Q: The target is a bacterial YdhG-like domain-containing protein, with this sequence: MVQSKAATVEEYLGELPDDRRDAVAEVREVILANLPEGYDEGMAWGMITYSVPLSRSGATYNGKPLGYVALASQKNYLSLYLTCVDGGREQEFRAEFEAAGHKLDMGRSCVRFKRVADLPLDVIGREVARYPVDEFLALATAARSTR

The binder starts as: RIIAEEEADGKTYVAYYDENGDLSFYAVDENGERKDFTGEEYMVIDHFMYQQGIDTEEDIEENFSKIVEVHKKEFLQ

Computed backbone of the complex, before any changes:
């Protein structure tokens, strides 16, 4: 129950039980296949993260790259975080997910799943592709300015 | 709907279930203005909770001070 201290995605995958590793790896491949240019994959907060490098964003509120997508194995399920869904897309995303024939288990920006078969991977891929880096930066900057 | 409240550094932090039944968080600043956690703030807190075994409403109540400290560490410094 300790947060992972893995410094690389490969180290993180190596820490996981085989079934969790395989599920995380499969969703990771969907993310990588759809991720717009300019995002970096890495580890942050004990999760696989896809973030805007500081060279693109400039200074951020906490000095760390802004997180766009994250993927983690939890105690009882896996979490896929889609940080932009919360910004007005939640109802549309839920509708797309359910129209694909899958039951959505979601809290705000977190899609929870136990097996890859529980996810409509094409819907996930489209959501990952939705915000090029500059568009995500504009949304993230606007959200912080109103805070 | 409110699960927990914690005062820290002149703000009141709140965990609650929103109108969809989803766990959410906000802070009320010194001026009384409500600031909902961003998607990134939620992501970090949600992950922390499940890595720490904070699974139930009772767990959130009992551990909310730790949750607030994580938010301060990651987003307010």

A: All structures and binding effects here are computed predictions, not laboratory measurements.

Q: Suppose we introduce H47N and Y50Q in the binder's first helix. H47 touches target M47 and hydrogen-bonds to target Q74 and the W45 backbone, while Y50 lies against target Q74 and Y77. What happens to predicted binding?

A: It increases greatly, and this design becomes the incumbent. N47 keeps the histidine's contacts and adds a backbone hydrogen bond with target Y81, while Q50 adds a hydrogen bond to target Y77. Smaller amides may fit this partly polar patch better than rings, though neither substitution can be credited alone.

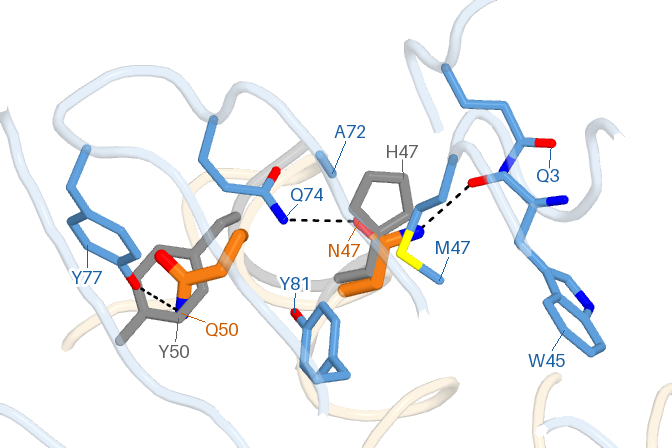
H47N and Y50Q near target W45, M47, Q74, Y77 and Y81, with old side chains gray, new ones orange and target residues blue. Each close-up shows one of several predicted models, with close polar atoms joined by dashes; only those that persist from model to model count as bonds in the text.

Q: Binder E41 forms a salt bridge with target R147, and Q51 touches target Q3 and hydrogen-bonds to Q74. In the model, do E41D and Q51H tighten or loosen the complex?

A: They loosen it considerably. D41 pairs with target R144 and R147, and H51 reaches target M1 but gives up Q74. Binder N47 also loses its bond with target Y81. The central hydrogen bonds may be worth more than the new peripheral contacts.

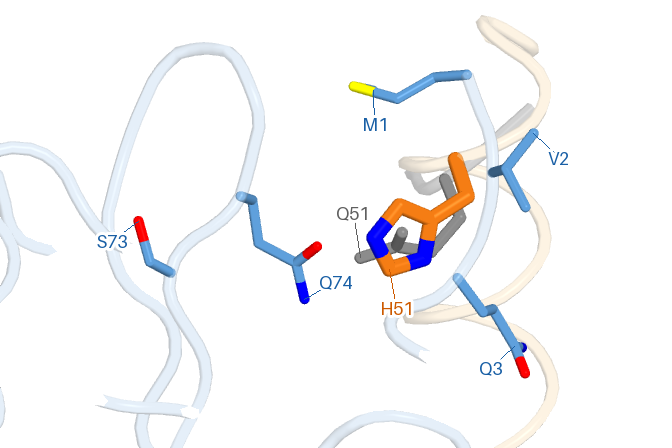
Q51H near target M1, Q3 and Q74.

Q: In the first helix, binder E40 hydrogen-bonds to target Y61 and the G67 backbone, and Y42 rests on target R108. Loop residue G53 has no lasting partner. Is predicted binding impaired by E40L, Y42H and G53E?

A: Not at all; it's enhanced, and all are carried forward. L40 sits against target G67 without the hydrogen bonds, H42 stays on R108, and E53 bonds to the target's M1 backbone and forms a salt bridge with K75. That charge pair may help, as may no longer having to strip water from an acid at position 40.

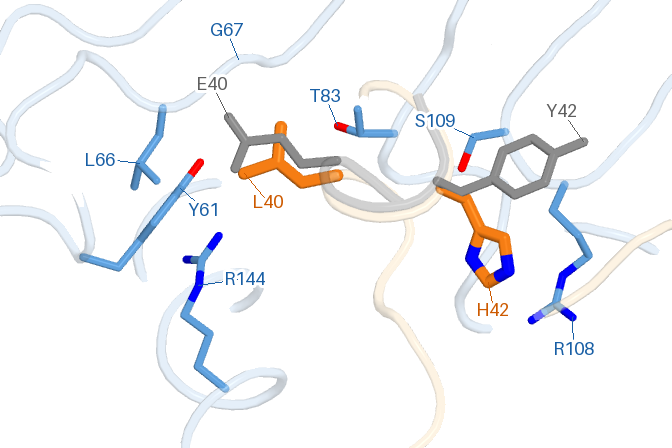
E40L and Y42H near target Y61, L66, G67 and R108.

Q: In the binder's loops, N20 hydrogen-bonds to target E90, and D55 makes no consistent contact. Is the N20R, D55Y variant a poorer predicted binder than the incumbent?

A: No, it is a better one, and it takes over. R20 lies along target E90 and R94, forming a salt bridge with the glutamate, while Y55 grazes target K75 and N76. The longer side chain's packing and charge pairing plausibly offset its nearness to positive R94.

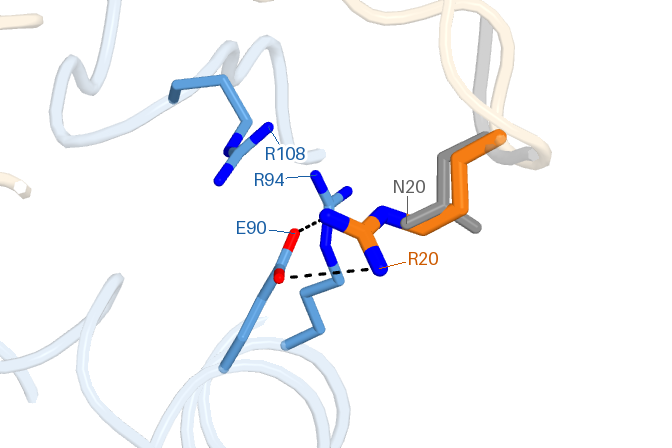
N20R near target E90, R94 and R108.

Q: Binder D22 pairs with target R94, E41 brushes R147, and D46 hydrogen-bonds to Y81. E74, in the second helix, bonds to target W45, N62 and K64. Rate D22E, E41K, D46I and E74I in the model: helps, hurts, or neutral?

A: Hurts, badly, and the binder shifts position. E22 pairs with target R112 instead, K41 finds no stable partner, and both isoleucines make only faint contact. Binder R20 loses its salt bridge too. Removing the polar anchors at 46 and 74 is a likely cause.

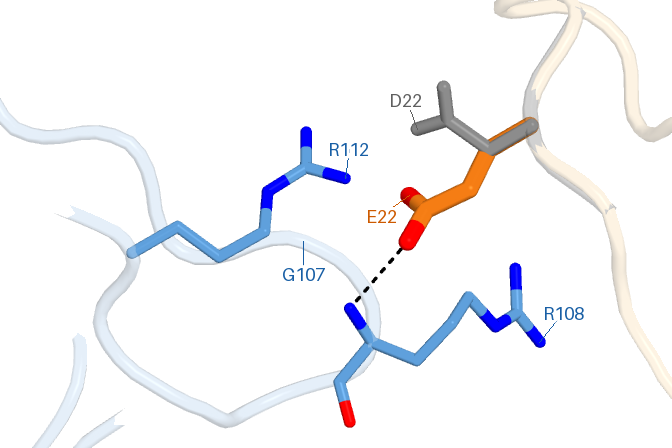
D22E near target G107, R108 and R112, with the old binder overlaid on the new pose.

Q: On the binder's strands, S24 hydrogen-bonds to target R108, and K35 lies against target T146 and R147. I60 and V70, in the second helix, make no regular contact. What happens to predicted binding with S24A, K35L, I60V and V70R?

A: It increases, making this the incumbent. A24 rests against target R108, L35 keeps the lysine's neighbors, V60 stays out of contact, and R70 skims target W45. Leucine may preserve packing while removing a positive charge beside target R147, but its share cannot be separated.

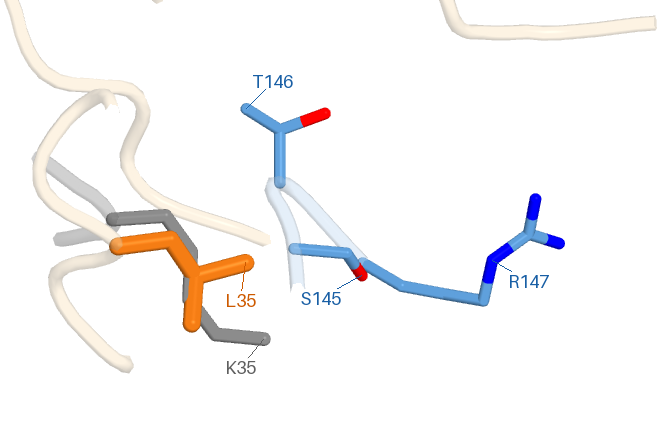
K35L near target S145, T146 and R147.

Q: Binder L23 lightly touches target R108, as R70 does W45. At the binder's tail, L76 grazes target T146 and R147, and Q77 grazes Y61. Do L23F, R70F, L76V and Q77T tighten or loosen the modelled complex?

A: They loosen it. V76 falls out of contact and the others remain marginal. Elsewhere, binder D22 loses target R94 and R108, and binder E74 stops packing against target W45. The cost may be indirect, since the substituted residues' own contacts explain little.

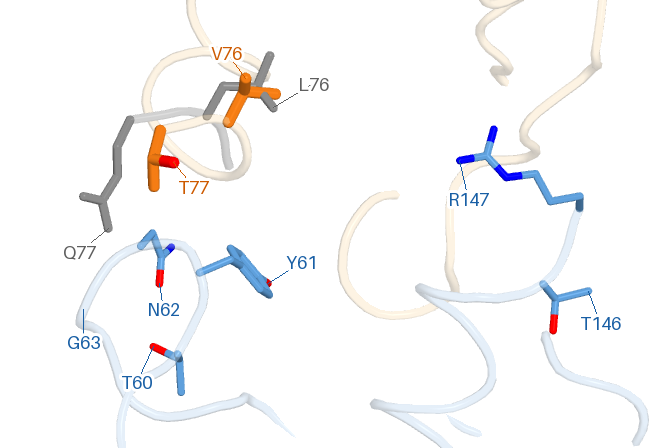
Q77T and L76V near target Y61, N62, T146 and R147.

Q: Binder strand residue K11, like L76, brushes target T146 and R147. D29 has no partner, and Q51 now leans on target Q3. Is predicted binding impaired by K11E, D29L, Q51S and L76W?

A: No, it's about preserved, and the incumbent stays. S51 still meets target Q3, W76 grazes R147, and E11 and L29 make no lasting contact. These edge positions seem to tolerate some change.

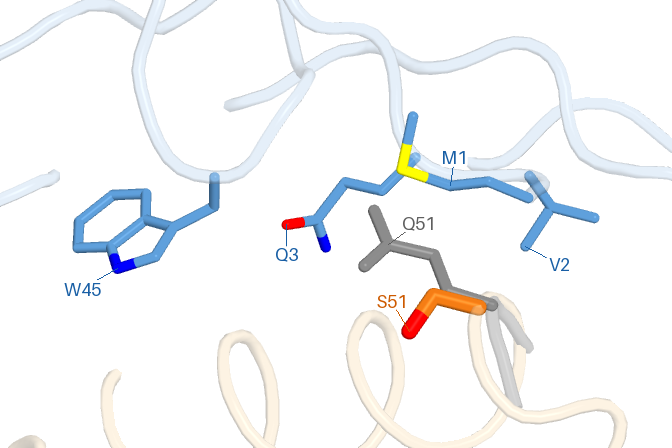
Q51S near target M1, Q3 and W45.

Q: Binder strand residue Y16 just reaches target R108, E53 touches target M1 and pairs with K75, and F75 rests on target Y61. Is the Y16K, E53L, F75W variant a poorer predicted binder?

A: Yes, much poorer. K16 loses contact, L53 only skims target K75, and W75 spreads across target Y61 and N62. The lost salt bridge is a reasonable suspect, though the bulkier ring or a disturbed binder sheet could contribute.

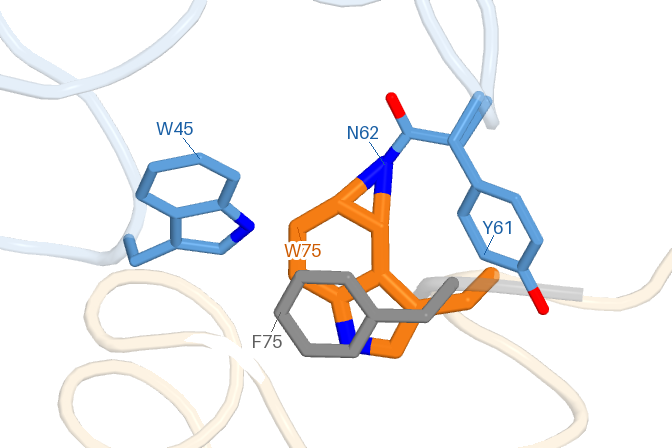
F75W near target W45, Y61 and N62.

Q: Binder N47 hydrogen-bonds with target W45, Q74 and Y81, and Q50 with target Y77. How does the model rate N47L with Q50Y?

A: It hurts severely, leaving no reliable placement from which to read contacts. Tyrosine at 50 was compatible with docking in the starting design, so suspicion falls on leucine, whose side chain cannot form hydrogen bonds.

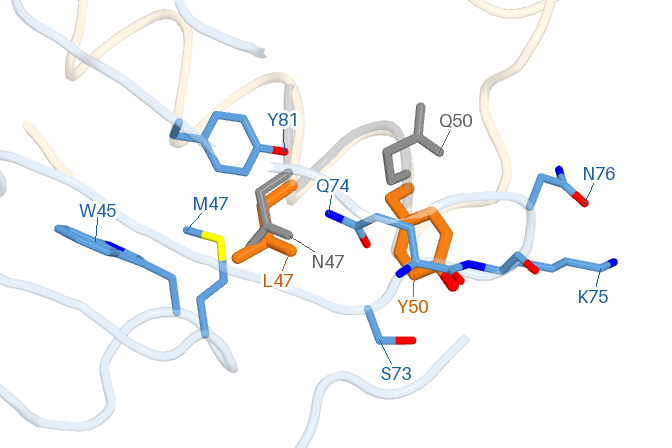
Q50Y and N47L overlaid on the earlier pose, near target W45, M47, Q74 and Y81.

Q: Binder A24 touches target R108, E41 brushes T146, E53 pairs with K75, and E74 bonds to W45, N62 and K64. What happens to predicted binding with A24S, E41N, E53A and E74H?

A: It decreases sharply, and the binder's position becomes uncertain. Serine at 24 was accommodated earlier, so removing the acids that face target K75 and K64 seems a likelier cause.

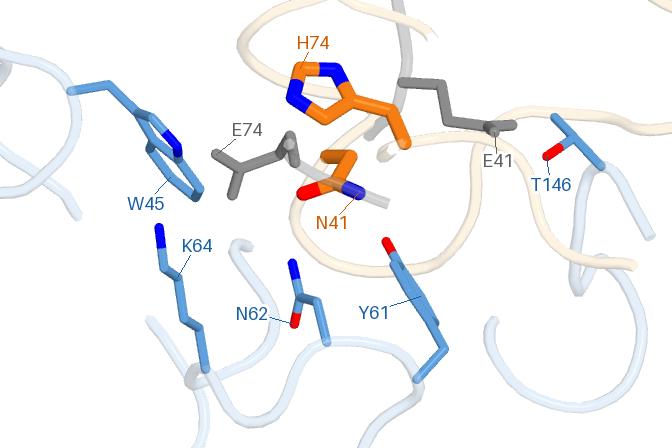
E74H and E41N overlaid on the earlier pose, near target W45, N62, K64 and T146.

Q: Binder V44 sits against target W45, E74 has its hydrogen bonds and K64 salt bridge, and L76 grazes the target's tail. Do V44I, E74K and L76Q tighten or loosen the modelled complex?

A: They loosen it. I44 still meets target W45, and Q76 loses contact. K74 retains its W45 packing and backbone bond to N62, but puts a positive charge beside target K64. Turning attraction into repulsion probably contributes.

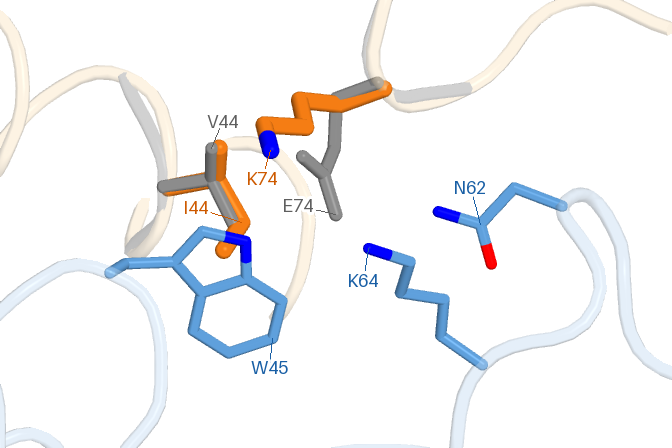
E74K and V44I near target W45, N62 and K64.

Q: Binder Q51 touches target Q3, E74 engages W45, N62 and K64, and F75 lies on Y61. Is predicted binding impaired by Q51N, E74V and F75I?

A: Yes, heavily. N51 adds a backbone bond with target M1, while V74 and I75 both touch target Y61. The side-chain bonds of binder E74 vanish, as does the salt bridge from binder D22 to target R94. Nonpolar contact seems a poor substitute for the glutamate's network.

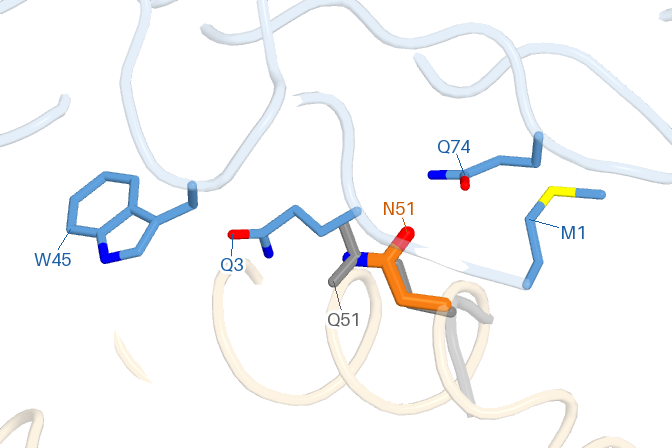
Q51N near target M1, Q3, W45 and Q74.

Q: Binder M43 nestles among target W45, M47, Y81 and T83, beside N47 and its hydrogen bonds. Binder Q51 touches target Q3, and Y55 grazes K75 and N76. Is the M43Q, N47K, Q51Y, Y55A variant a poorer predicted binder?

A: Yes, far poorer, with no trustworthy docked arrangement. Glutamine brings polarity into a largely hydrophobic pocket, and lysine puts a long, charged chain where a compact amide fitted. Either might disrupt the center.

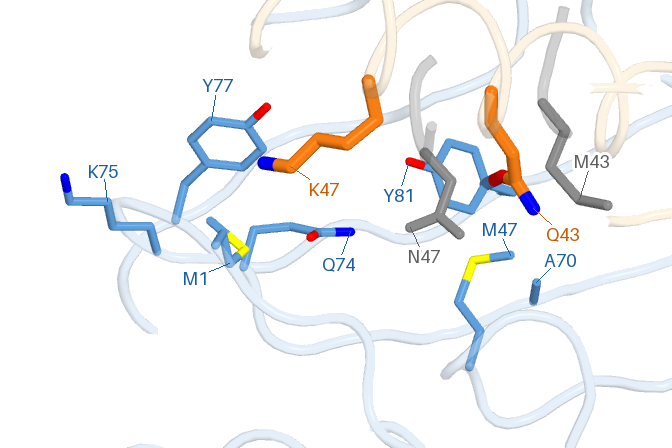
M43Q and N47K near target M47, A70, Q74 and Y81.

Q: Binder strand residue D18 pairs with target R108. R20 pairs with target E90 but sits near R94 and R108. How does the model rate D18R with R20F?

A: Roughly neutral, so the incumbent stays. R18 takes over the salt bridge to target E90, and F20 lies against E90 and R94. Binder D22 loses target R94 but bonds to the R108 backbone. This charged patch apparently accepts more than one arrangement.

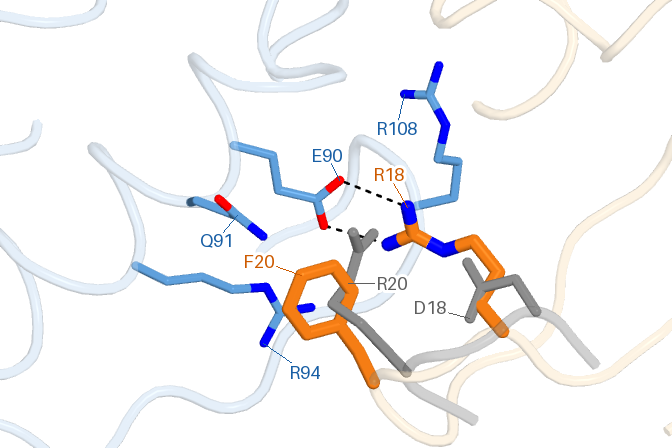
R20F and D18R near target E90, R94 and R108.

Q: Binder D46 hydrogen-bonds to target Y81, Q51 touches Q3, and L76 and Q77 graze the target's tail and Y61, respectively. What happens to predicted binding with D46A, Q51R, L76F and Q77F?

A: It decreases greatly. R51 bonds to target M1 through the backbone, F76 meets N62, and F77 meets R147. However, A46 scarcely reaches target Y81, and binder N47 loses its bond there too. Added contact at the edges probably cannot replace those central bonds.

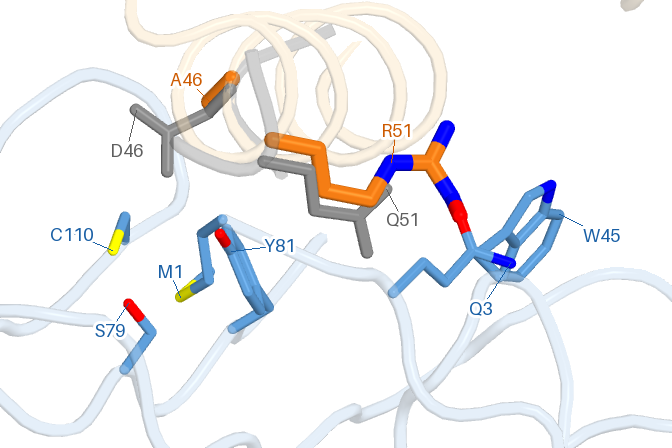
Q51R and D46A near target M1, Q3, S79 and Y81.

Q: Binder loop residues F37 and Y55 brush target D86 and K75, respectively, while N47 and E74 hold their polar networks. Do F37L, N47H, Y55F and E74I tighten or loosen the modelled complex?

A: They loosen it. L37 grazes target R147, F55 settles against K75, and H47 keeps the asparagine's hydrogen bonds. I74 still touches target W45 but has no side-chain hydrogen bonds or K64 salt bridge, which is the clearest chemical loss.

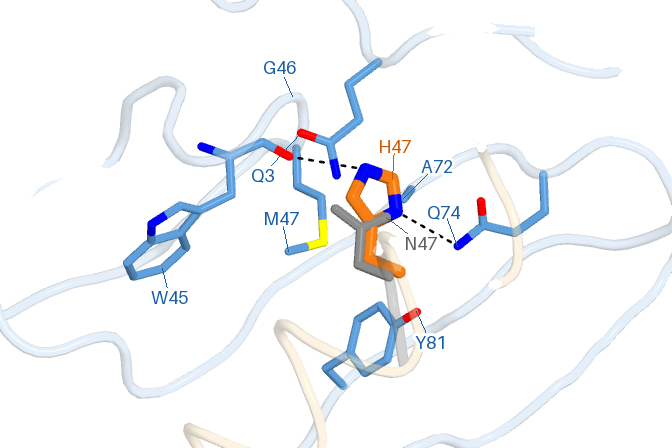
N47H near target Q3, W45, M47, Q74 and Y81.

Q: Which design is best overall?

A: The one reached with S24A, K35L, I60V and V70R, which also carries N20R, E40L, Y42H, H47N, Y50Q, G53E and D55Y. It is predicted to bind far better than the start, with a confidently modelled interface. Its sequence is: RIIAEEEADGKTYVAYYDERGDLAFYAVDENGERLDFTGLEHMVIDNFMQQQEIYTEEDVEENFSKIVERHKKEFLQ

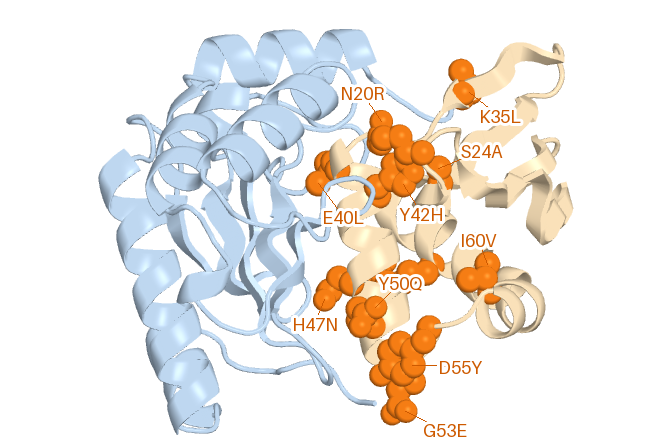
The final complex, with the target pale blue, the binder pale orange and side chains differing from the start as orange spheres.

Q: What does this target want from a binder?

A: The predictions favor a first helix with hydrophobic M43 and V44 against target W45, next to hydrogen-bonding side chains: D46 for target Y81, N47 for target Q74 and the W45 backbone, and Q50 for target Y77. They favor glutamates at binder 53 and 74, facing target K75 and K64, with binder F75 against target Y61. Uncharged binder L35 and L40 suit the flanks, while the charges facing target E90, R94 and R108 have some freedom.

Because substitutions came in groups, individual roles remain inferences. Still, the predictions argue against nonpolar residues at binder 46, 47 or 53, a polar one at 43, and lysine at 47. Above all, they favor keeping the acid at 74, since every design that replaces it fares worse.